# A nanobody against a KipI-family sensor histidine kinase inhibitor

The surface covered by this nanobody combined a largely hydrophobic patch of strands with loops rich in glycine, proline and arginine. It belongs to the target, a KipI-family sensor histidine kinase inhibitor from Micrococcales.

Target sequence: MTVHVHRVGTDALLVEVDTVARAEALHAEVLRRVETGRLTAVDVVPAARTVLLDGLADRERHAREIPSWSVPDVGEASGPVVEIPVRYDGPDVGDVAAAWGVDVADVARLHQEPTYRVAFGGFAPGFGYLTGLPPDRSVPRRASPRTEVPAGSVALAGEFTGVYPRASPGGWQIVGTAVGVTLWDVARTPPALLVPGAQVRFREVR

Starting nanobody: EVQLVESGGGVVQPGGSLRLSCVASRIIRNFPNLAWYRQTPGNQRDWLATIDILDFTDYADSVKGRFTVSRDNAKNTVYLQMNSLRPEDTALYYCRDFYGDYWGQGTLVTVSS

Predicted complex (target, then binder):
Amino acid sequence: MTVHVHRVGTDALLVEVDTVARAEALHAEVLRRVETGRLTAVDVVPAARTVLLDGLADRERHAREIPSWSVPDVGEASGPVVEIPVRYDGPDVGDVAAAWGVDVADVARLHQEPTYRVAFGGFAPGFGYLTGLPPDRSVPRRASPRTEVPAGSVALAGEFTGVYPRASPGGWQIVGTAVGVTLWDVARTPPALLVPGAQVRFREVR
Amino acid sequence: EVQLVESGGGVVQPGGSLRLSCVASRIIRNFPNLAWYRQTPGNQRDWLATIDILDFTDYADSVKGRFTVSRDNAKNTVYLQMNSLRPEDTALYYCRDFYGDYWGQGTLVTVSS
């Protein structure tokens, strides 16, 4: 595994890998080492191609050893399953159909077929970057991004799909609107509905 | 609490270039999205550019091709490279972190002949 380890501040490491899949695998391995007492950190935060180890005990030893770790690939998804009802009324459904080479009527069905996984959170509280689209269903960002994407928008960019938890500027292709879902709720534990490792399925509603 | 500090503003002639920096006061884990905005007197803040956690970038049509956003996660810094500056680019420039909904205090850019 190609790994670059960057020291951050006094007690953190930012571990960089070359793919999203390797970052997911590395994150899982770090969590196993935390669980077994082989690694102690205040927080472990995955991102696209990085894992941040914050408040890390024995930082210099880990910096030397992490490049030599044997990190197995992520196996079958084992997190909770979240269903998100979606009205496929998005303004970009036509552009997504064109990019996929399918009829507009097929976009909702094809978007619903995968069981997605939350690879990492980010952007805003409650936003999860979902993986699971087939490689040939990647779509480009919009050439002309919107200055405001509505909260609840279900969208696609590159290999990812996701749901906007709040209004924001963005260039993702909007295919629908999530219905009856609260992505971030301070009364929950944890507040985010979409946590890394969770499985997600979309279900069309009227 | 996170504080964002913009720097790199100044006075430049039309057609010139400036590079703005946005530095967080502490490590913001995996800066998920940082955005640049600008504001002229009497107007709302206008969105200019965003860089996401995947290092993909989006640009408002008014700056596309002239401005480039980039990030250095190890330095906790986001940059805005501004080229081919015009008098209408004169504004107070802000960075914003959507995750924590933090804003910087702004850095002034003046483009004048």

All structures and binding effects here were computed, and none was measured in an experiment. Numbering is sequential along each chain, without an antibody scheme. Each variant was made from the best design so far.

## Contacts around target Phe123 and Arg141

Following N33L+Y59F+D101M, the complex was predicted to be far less stable. Binder Asn33, in CDR1, had rested against target Phe123, while Tyr59 in CDR2 and Asp101 in CDR3 had only grazed target Pro145 and Arg166, respectively. The variant could not be placed reliably on the target, and no single change could be blamed. The starting design was kept.

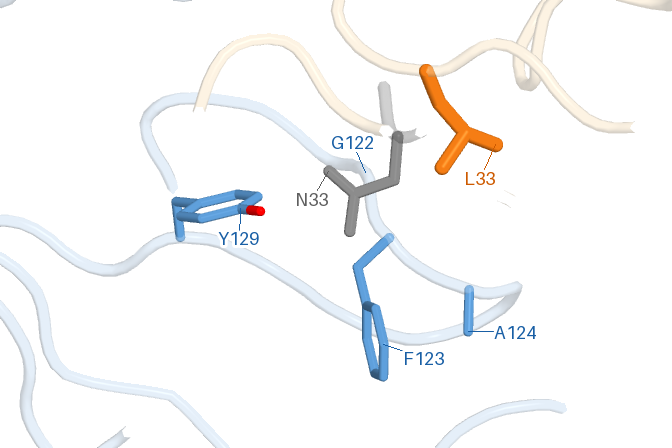
N33L near target Phe123 and Tyr129, with the old side chain in gray, the new one in orange and target residues in blue. Dashes in these pictures mark polar contacts in a single prediction; the description keeps to bonds found in a majority of the models.

Benchmarked against the starting design, D58T ranked lower for predicted binding. Asp58 in CDR2 had formed a salt bridge with target Arg141 and a hydrogen bond to the backbone of target Gly171. Threonine still touched target Pro145 and hydrogen-bonded to the arginine, but lost the charge pairing and the backbone bond, which probably explained the decline.

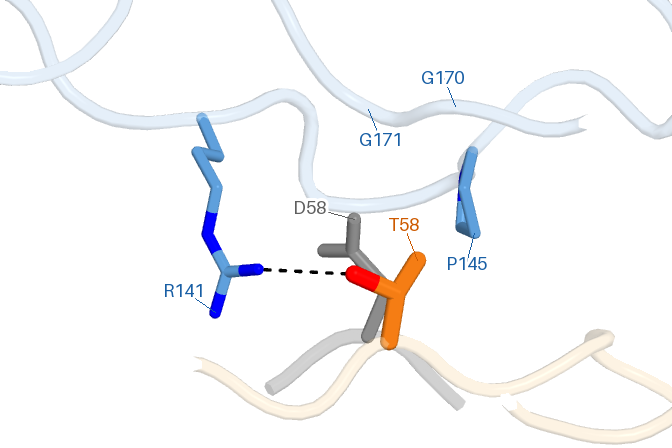
D58T beside target Arg141, Pro145 and Gly171.

The set R29Y+P32L+N33L underperformed the starting design by a wide margin in modelled binding. Within CDR1, Arg29 had contacted target Val45 and Asn33 target Phe123, while Pro32 had no lasting partner. No dependable binding arrangement emerged. Leu33 had now appeared in two poor variants, making it a suspect, though other changes accompanied it both times.

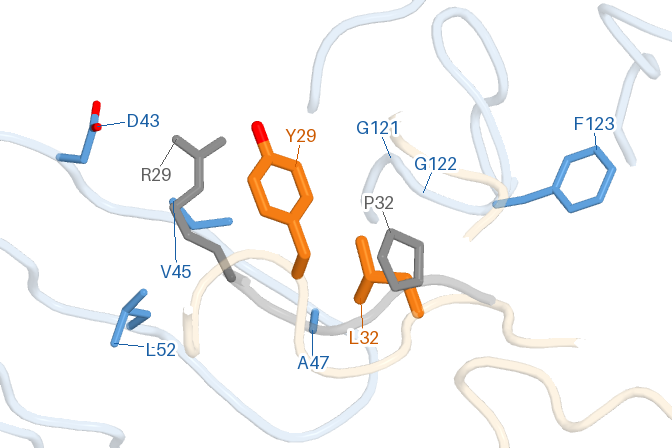
P32L and R29Y near target Asp43, Val45 and Phe123.

The model suggested that T50D+I53L+Y59V, all in CDR2, had little effect on recognition of the target. Binder Ile53 had touched target Ala47, Phe120 and Tyr129, whereas leucine retained only Phe120. The new binder Asp50 brushed target Pro169, and Val59 stayed at the fringe of target Pro145. The changes were either tolerated or offset one another, and they were not carried forward.

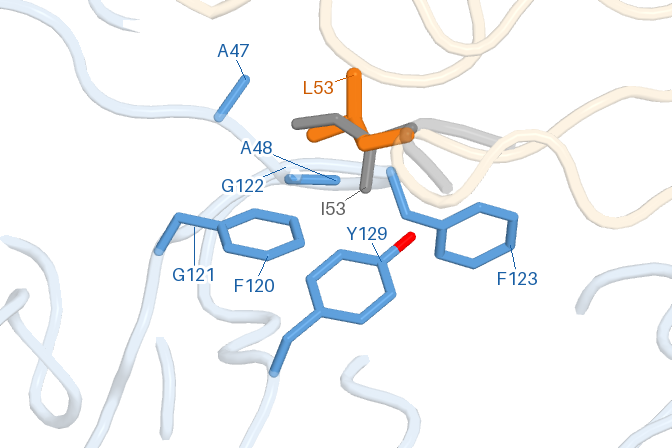
I53L among target Ala47, Phe120 and Tyr129.

What D52Q did to predicted binding was reduce it sharply. Binder Asp52 had supplied a second salt bridge from CDR2 to target Arg141, and with glutamine no convincing complex was found. Because this change stood alone, it showed how sensitive the position was, probably because a longer, neutral amide could not replace the short carboxylate.

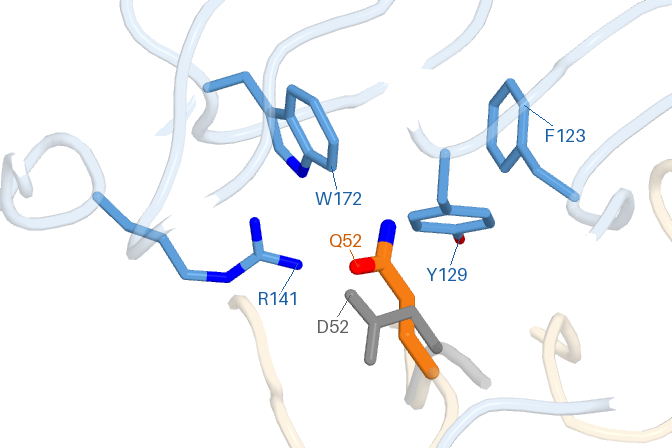
D52Q, laid onto the earlier design's pose, near target Tyr129 and Arg141.

Following N33L+D58Q+Y99Q, the modelled complex was much less stable. Besides altering binder Asn33 and removing the charge of Asp58, this replaced CDR3 Tyr99, which had lain along target Gly122, Ala124 and Pro125 and shared a backbone hydrogen bond with Phe123. The variant's placement was uncertain, and any of the three changes could have contributed.

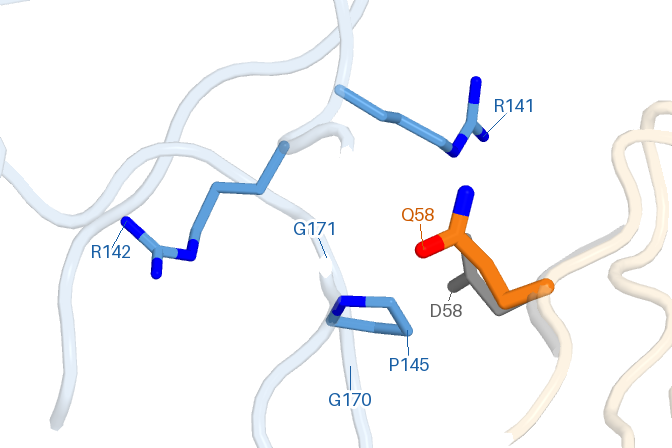
D58Q beside target Arg141, Pro145 and Gly171.

## CDR3 and the rim of the interface

Compared with the starting design, F98I ranked lower for computed binding. Phe98 in CDR3 had spanned target Phe123 and Pro169, with its backbone hydrogen-bonded to target Arg166. Isoleucine kept only the Phe123 contact. The flat ring apparently bridged the two target loops better than a shorter, branched side chain could.

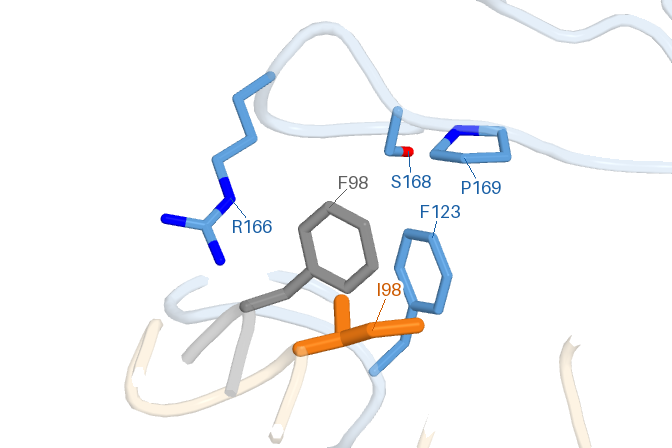
F98I near target Phe123, Arg166 and Pro169.

The single change T57I outperformed the starting design in predicted binding. Thr57 in CDR2 had only skimmed target Arg141, and isoleucine made no persistent contact, so the contacts did not explain the gain. An effect on the binder's own conformation was possible. This became the best design so far, and Ile57 was carried forward.

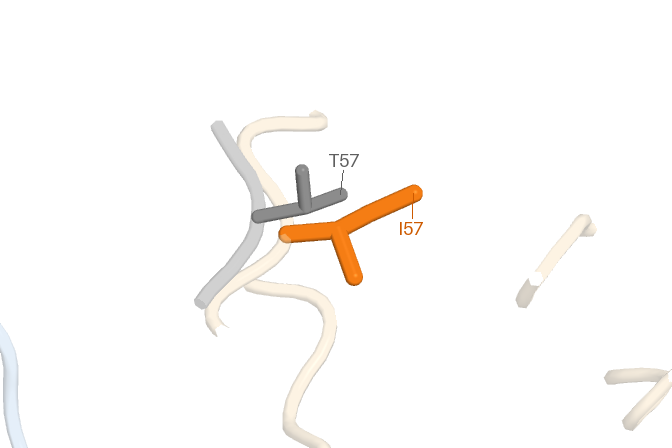
T57I, with no target residue close enough to be drawn.

## CDR1 and the target's Phe123 loop

The model indicated that P32R left recognition of the target about the same. Binder Pro32 had made no steady contact, whereas arginine reached target Thr50 with a hydrogen bond. An added polar contact can bring little, since both partners must give up bonds to water. The change was not kept.

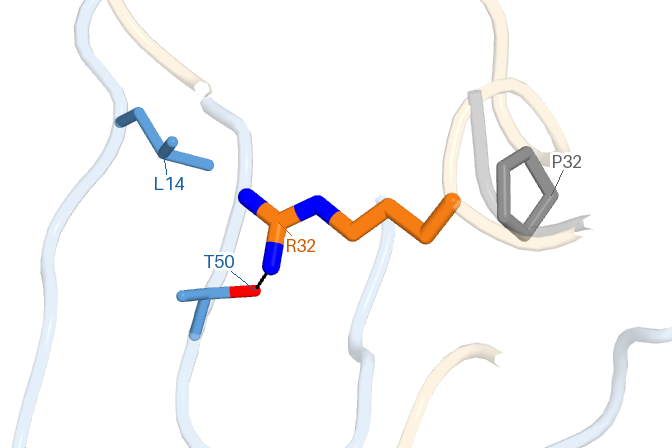
P32R near target Leu14 and Thr50.

The effect of N33R+F56Y+Y99F on predicted binding was a large reduction. Binder Asn33 and Tyr99 had both met the target's Phe123 loop, and Phe56 had leaned on target Arg141. No trustworthy pose remained. The two aromatic swaps were conservative, so the long, charged Arg33 was a plausible cause, but this variant did not isolate it.

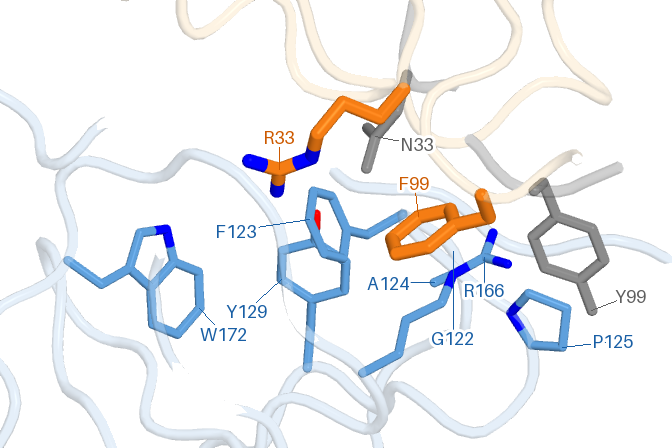
Y99F and N33R, laid onto the earlier design's pose, near target Phe123, Pro125 and Arg166.

Following N33Q, the complex was predicted to be about equally stable. Binder Gln33 preserved the contact with target Phe123, hydrogen-bonded to its backbone and also reached Gly122. The position thus accepted a longer neutral amide, although the extra contacts brought no clear benefit. The T57I design remained the best so far.

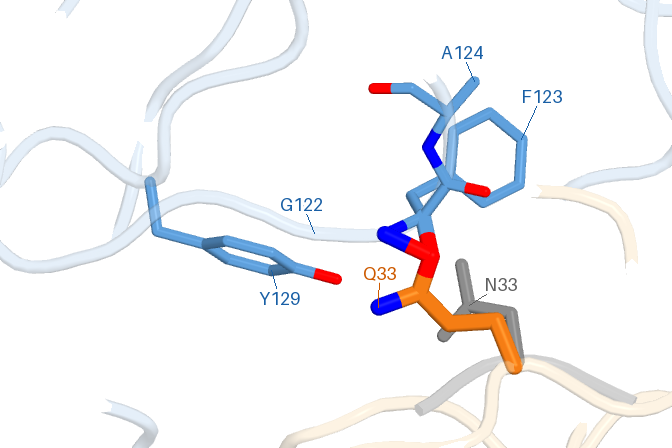
N33Q beside target Gly122 and Phe123.

## CDR2 and the target's Arg141 loop

Set against the best design so far, D52H+F56L+Y99S ranked far lower for predicted binding. Binder His52 replaced the salt bridge to target Arg141 with a hydrogen bond and packing, and Leu56 still touched that arginine. Binder Ser99 held the backbone bond to target Phe123 but lost the tyrosine's packing along the loop. Elsewhere, binder Ile53 and Leu54 traded target Ala47, Phe120 and Tyr129 for Phe160 and Arg49. A new salt bridge from binder Asp101 to target Arg166 apparently could not make up for the losses.

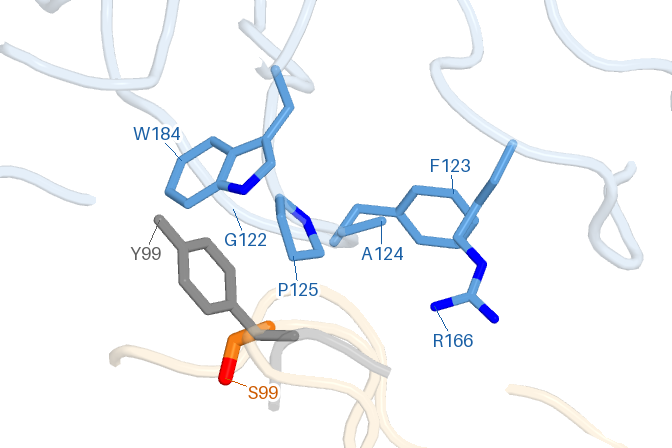
Y99S along target Gly122, Phe123, Ala124 and Pro125.

The set R29K+I53T+D58R fell far short of the best design so far in modelled binding. Binder Arg29 had by then only a glancing contact with target Val45. Thr53 made a hydrophobic contact position more polar, and Arg58 put a positive charge where aspartate had paired with target Arg141. Repulsion was a reasonable guess, but there was no reliable complex to check it against.

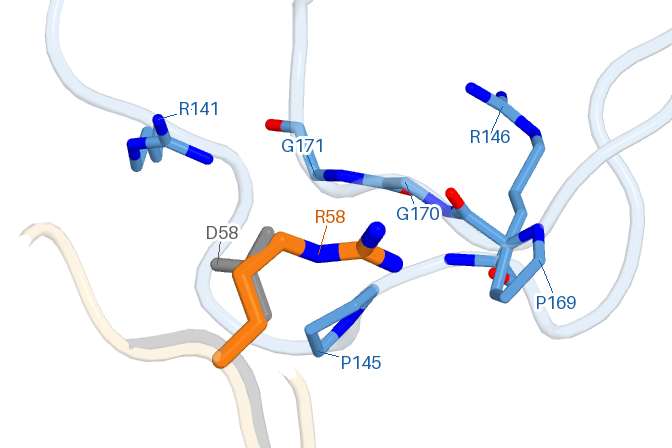
D58R, laid onto the earlier design's pose, near target Arg141, Pro145 and Gly171.

The model suggested that D52G+D58N+Y59H severely hindered recognition of the target, and it found no well-defined binding mode. Binder Tyr59 had hardly touched target Pro145, so the likelier cause was the removal of both carboxylates facing target Arg141. That reading agreed with the earlier single changes at binder positions 52 and 58.

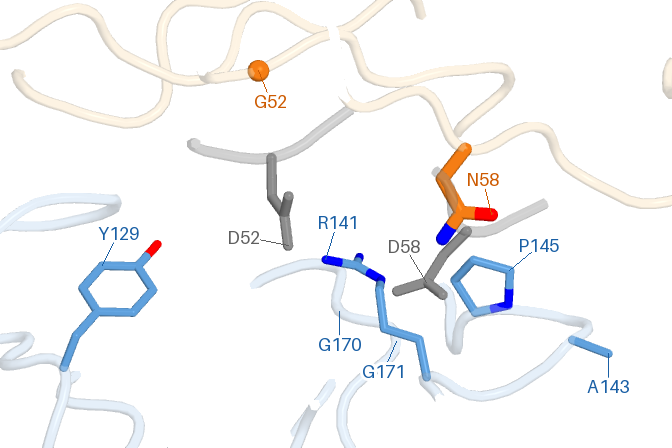
D58N and D52G near target Tyr129, Arg141 and Gly171.

## The CDR3 edge and the target's strand patch

What G100Y did to predicted binding was essentially nothing. Neither glycine nor tyrosine at this CDR3 position held a contact with the target, so the added ring seemed to have no surface to cover. Glycine was retained.

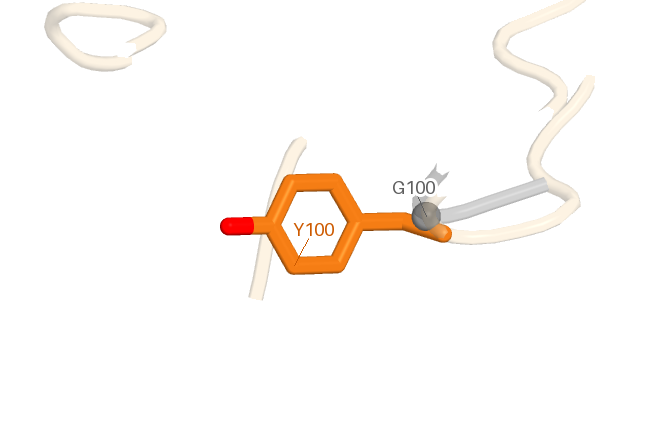
G100Y, with no target residue near enough to be shown.

Following N30I+P32R+N33Q, the complex was predicted to be far more stable. Binder Arg32 lay against target Val45 and Gly122, and Gln33 stayed on target Phe123. Binder position 30 had no steady contact just before or after the change. Nearby, binder Arg26 gained a salt bridge with target Asp43, while binder Ile27 and Ile28 reached target Asp54 and Asp43, respectively. In exchange, binder Leu54 lost target Ala48, Phe98 lost target Pro169, and Tyr99 lost its backbone bond to target Phe123.

P32R and N33Q had each been neutral alone, so the gain may have come from Ile30 or from the combination, perhaps through a reshaping of CDR1. All three changes were carried forward with T57I.

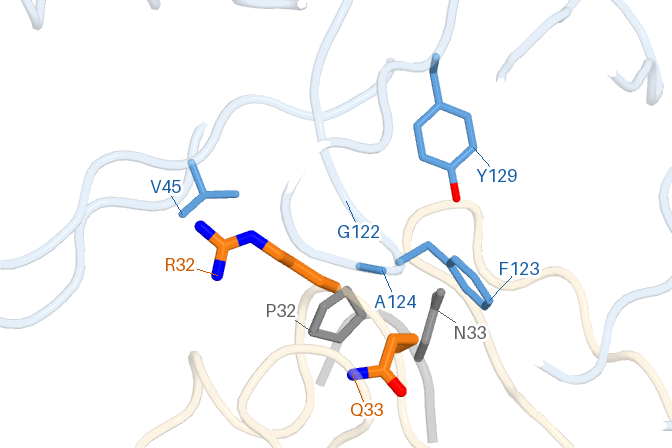
N33Q and P32R beside target Val45, Gly122 and Phe123.

Benchmarked against this new best design, L54Y ranked far lower for predicted binding. Leu54 in CDR2 had nestled among target Phe120, Tyr129 and Phe160. Tyrosine kept Phe160 but otherwise met target Ala48 and Arg49, suggesting that it was too large or too polar for the aromatic cluster. Binder Arg32 also lost target Val45, and Phe98 exchanged its packing against target Ala124 and Arg166 for Pro169.

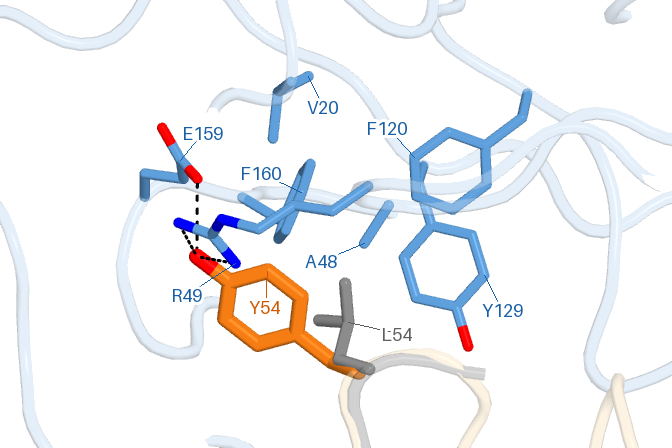
L54Y among target Ala48, Arg49, Phe120, Tyr129 and Phe160.

The set F31R+D52G+D101S greatly underperformed the best design so far in computed binding. Phe31 in CDR1 had covered target Leu14, Val45, Ala47 and Leu52, a hydrophobic surface unlikely to suit arginine. Binder Asp52 and Asp101 had formed salt bridges with target Arg141 and Arg166, respectively. The variant had no credible pose, and the three effects could not be separated.

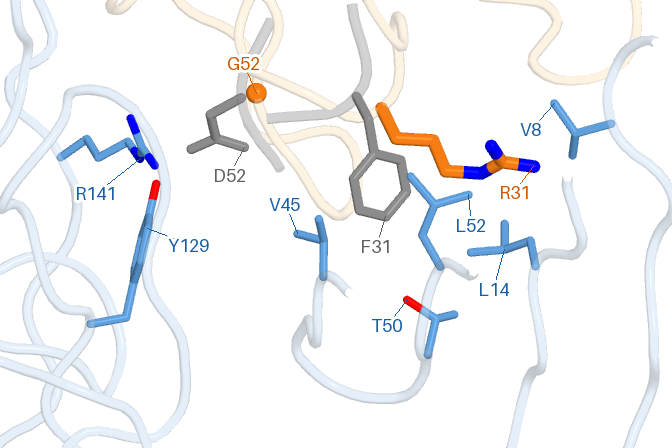
F31R and D52G, laid onto the earlier design's pose, near target Leu14, Val45, Leu52 and Arg141.

## The whole interface

The best design overall carried N30I+P32R+N33Q+T57I. It ranked far above the start for predicted binding, and its interface was modelled with confidence.

Final nanobody: EVQLVESGGGVVQPGGSLRLSCVASRIIRIFRQLAWYRQTPGNQRDWLATIDILDFIDYADSVKGRFTVSRDNAKNTVYLQMNSLRPEDTALYYCRDFYGDYWGQGTLVTVSS

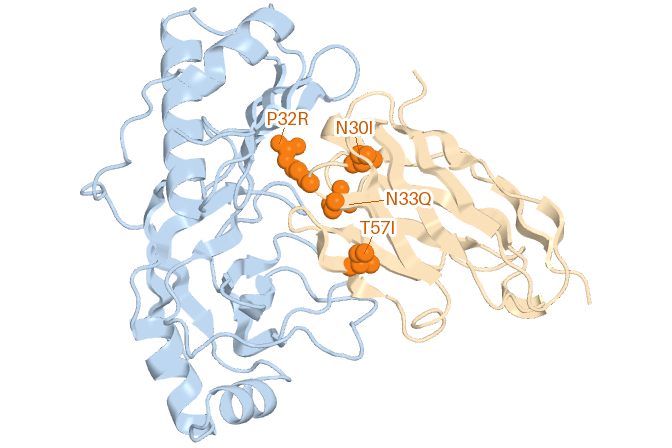
The final complex, with the target in pale blue, the binder in pale orange and side chains that differ from the start as orange spheres.

In CDR2, the predictions favored aspartates at binder positions 52 and 58 to pair with target Arg141, and aliphatic side chains at 53 and 54 against the target's aromatic cluster. In CDR3, they favored phenylalanine at 98. The best design also kept Tyr99 along the target's Phe123 loop and Asp101 opposite target Arg166, though neither was tested alone. In CDR1, they favored Ile30, Arg32 and Gln33 as a group, with Phe31 on the hydrophobic strands and Arg26 beside target Asp43 and Asp54. Binder Ile57 helped without a steady contact.

The predictions argued against removing either CDR2 carboxylate facing target Arg141, putting tyrosine at binder position 54 or replacing the ring at 98 with isoleucine. Leucine and arginine at binder position 33 appeared only in poor combinations, making a neutral amide the safer choice there.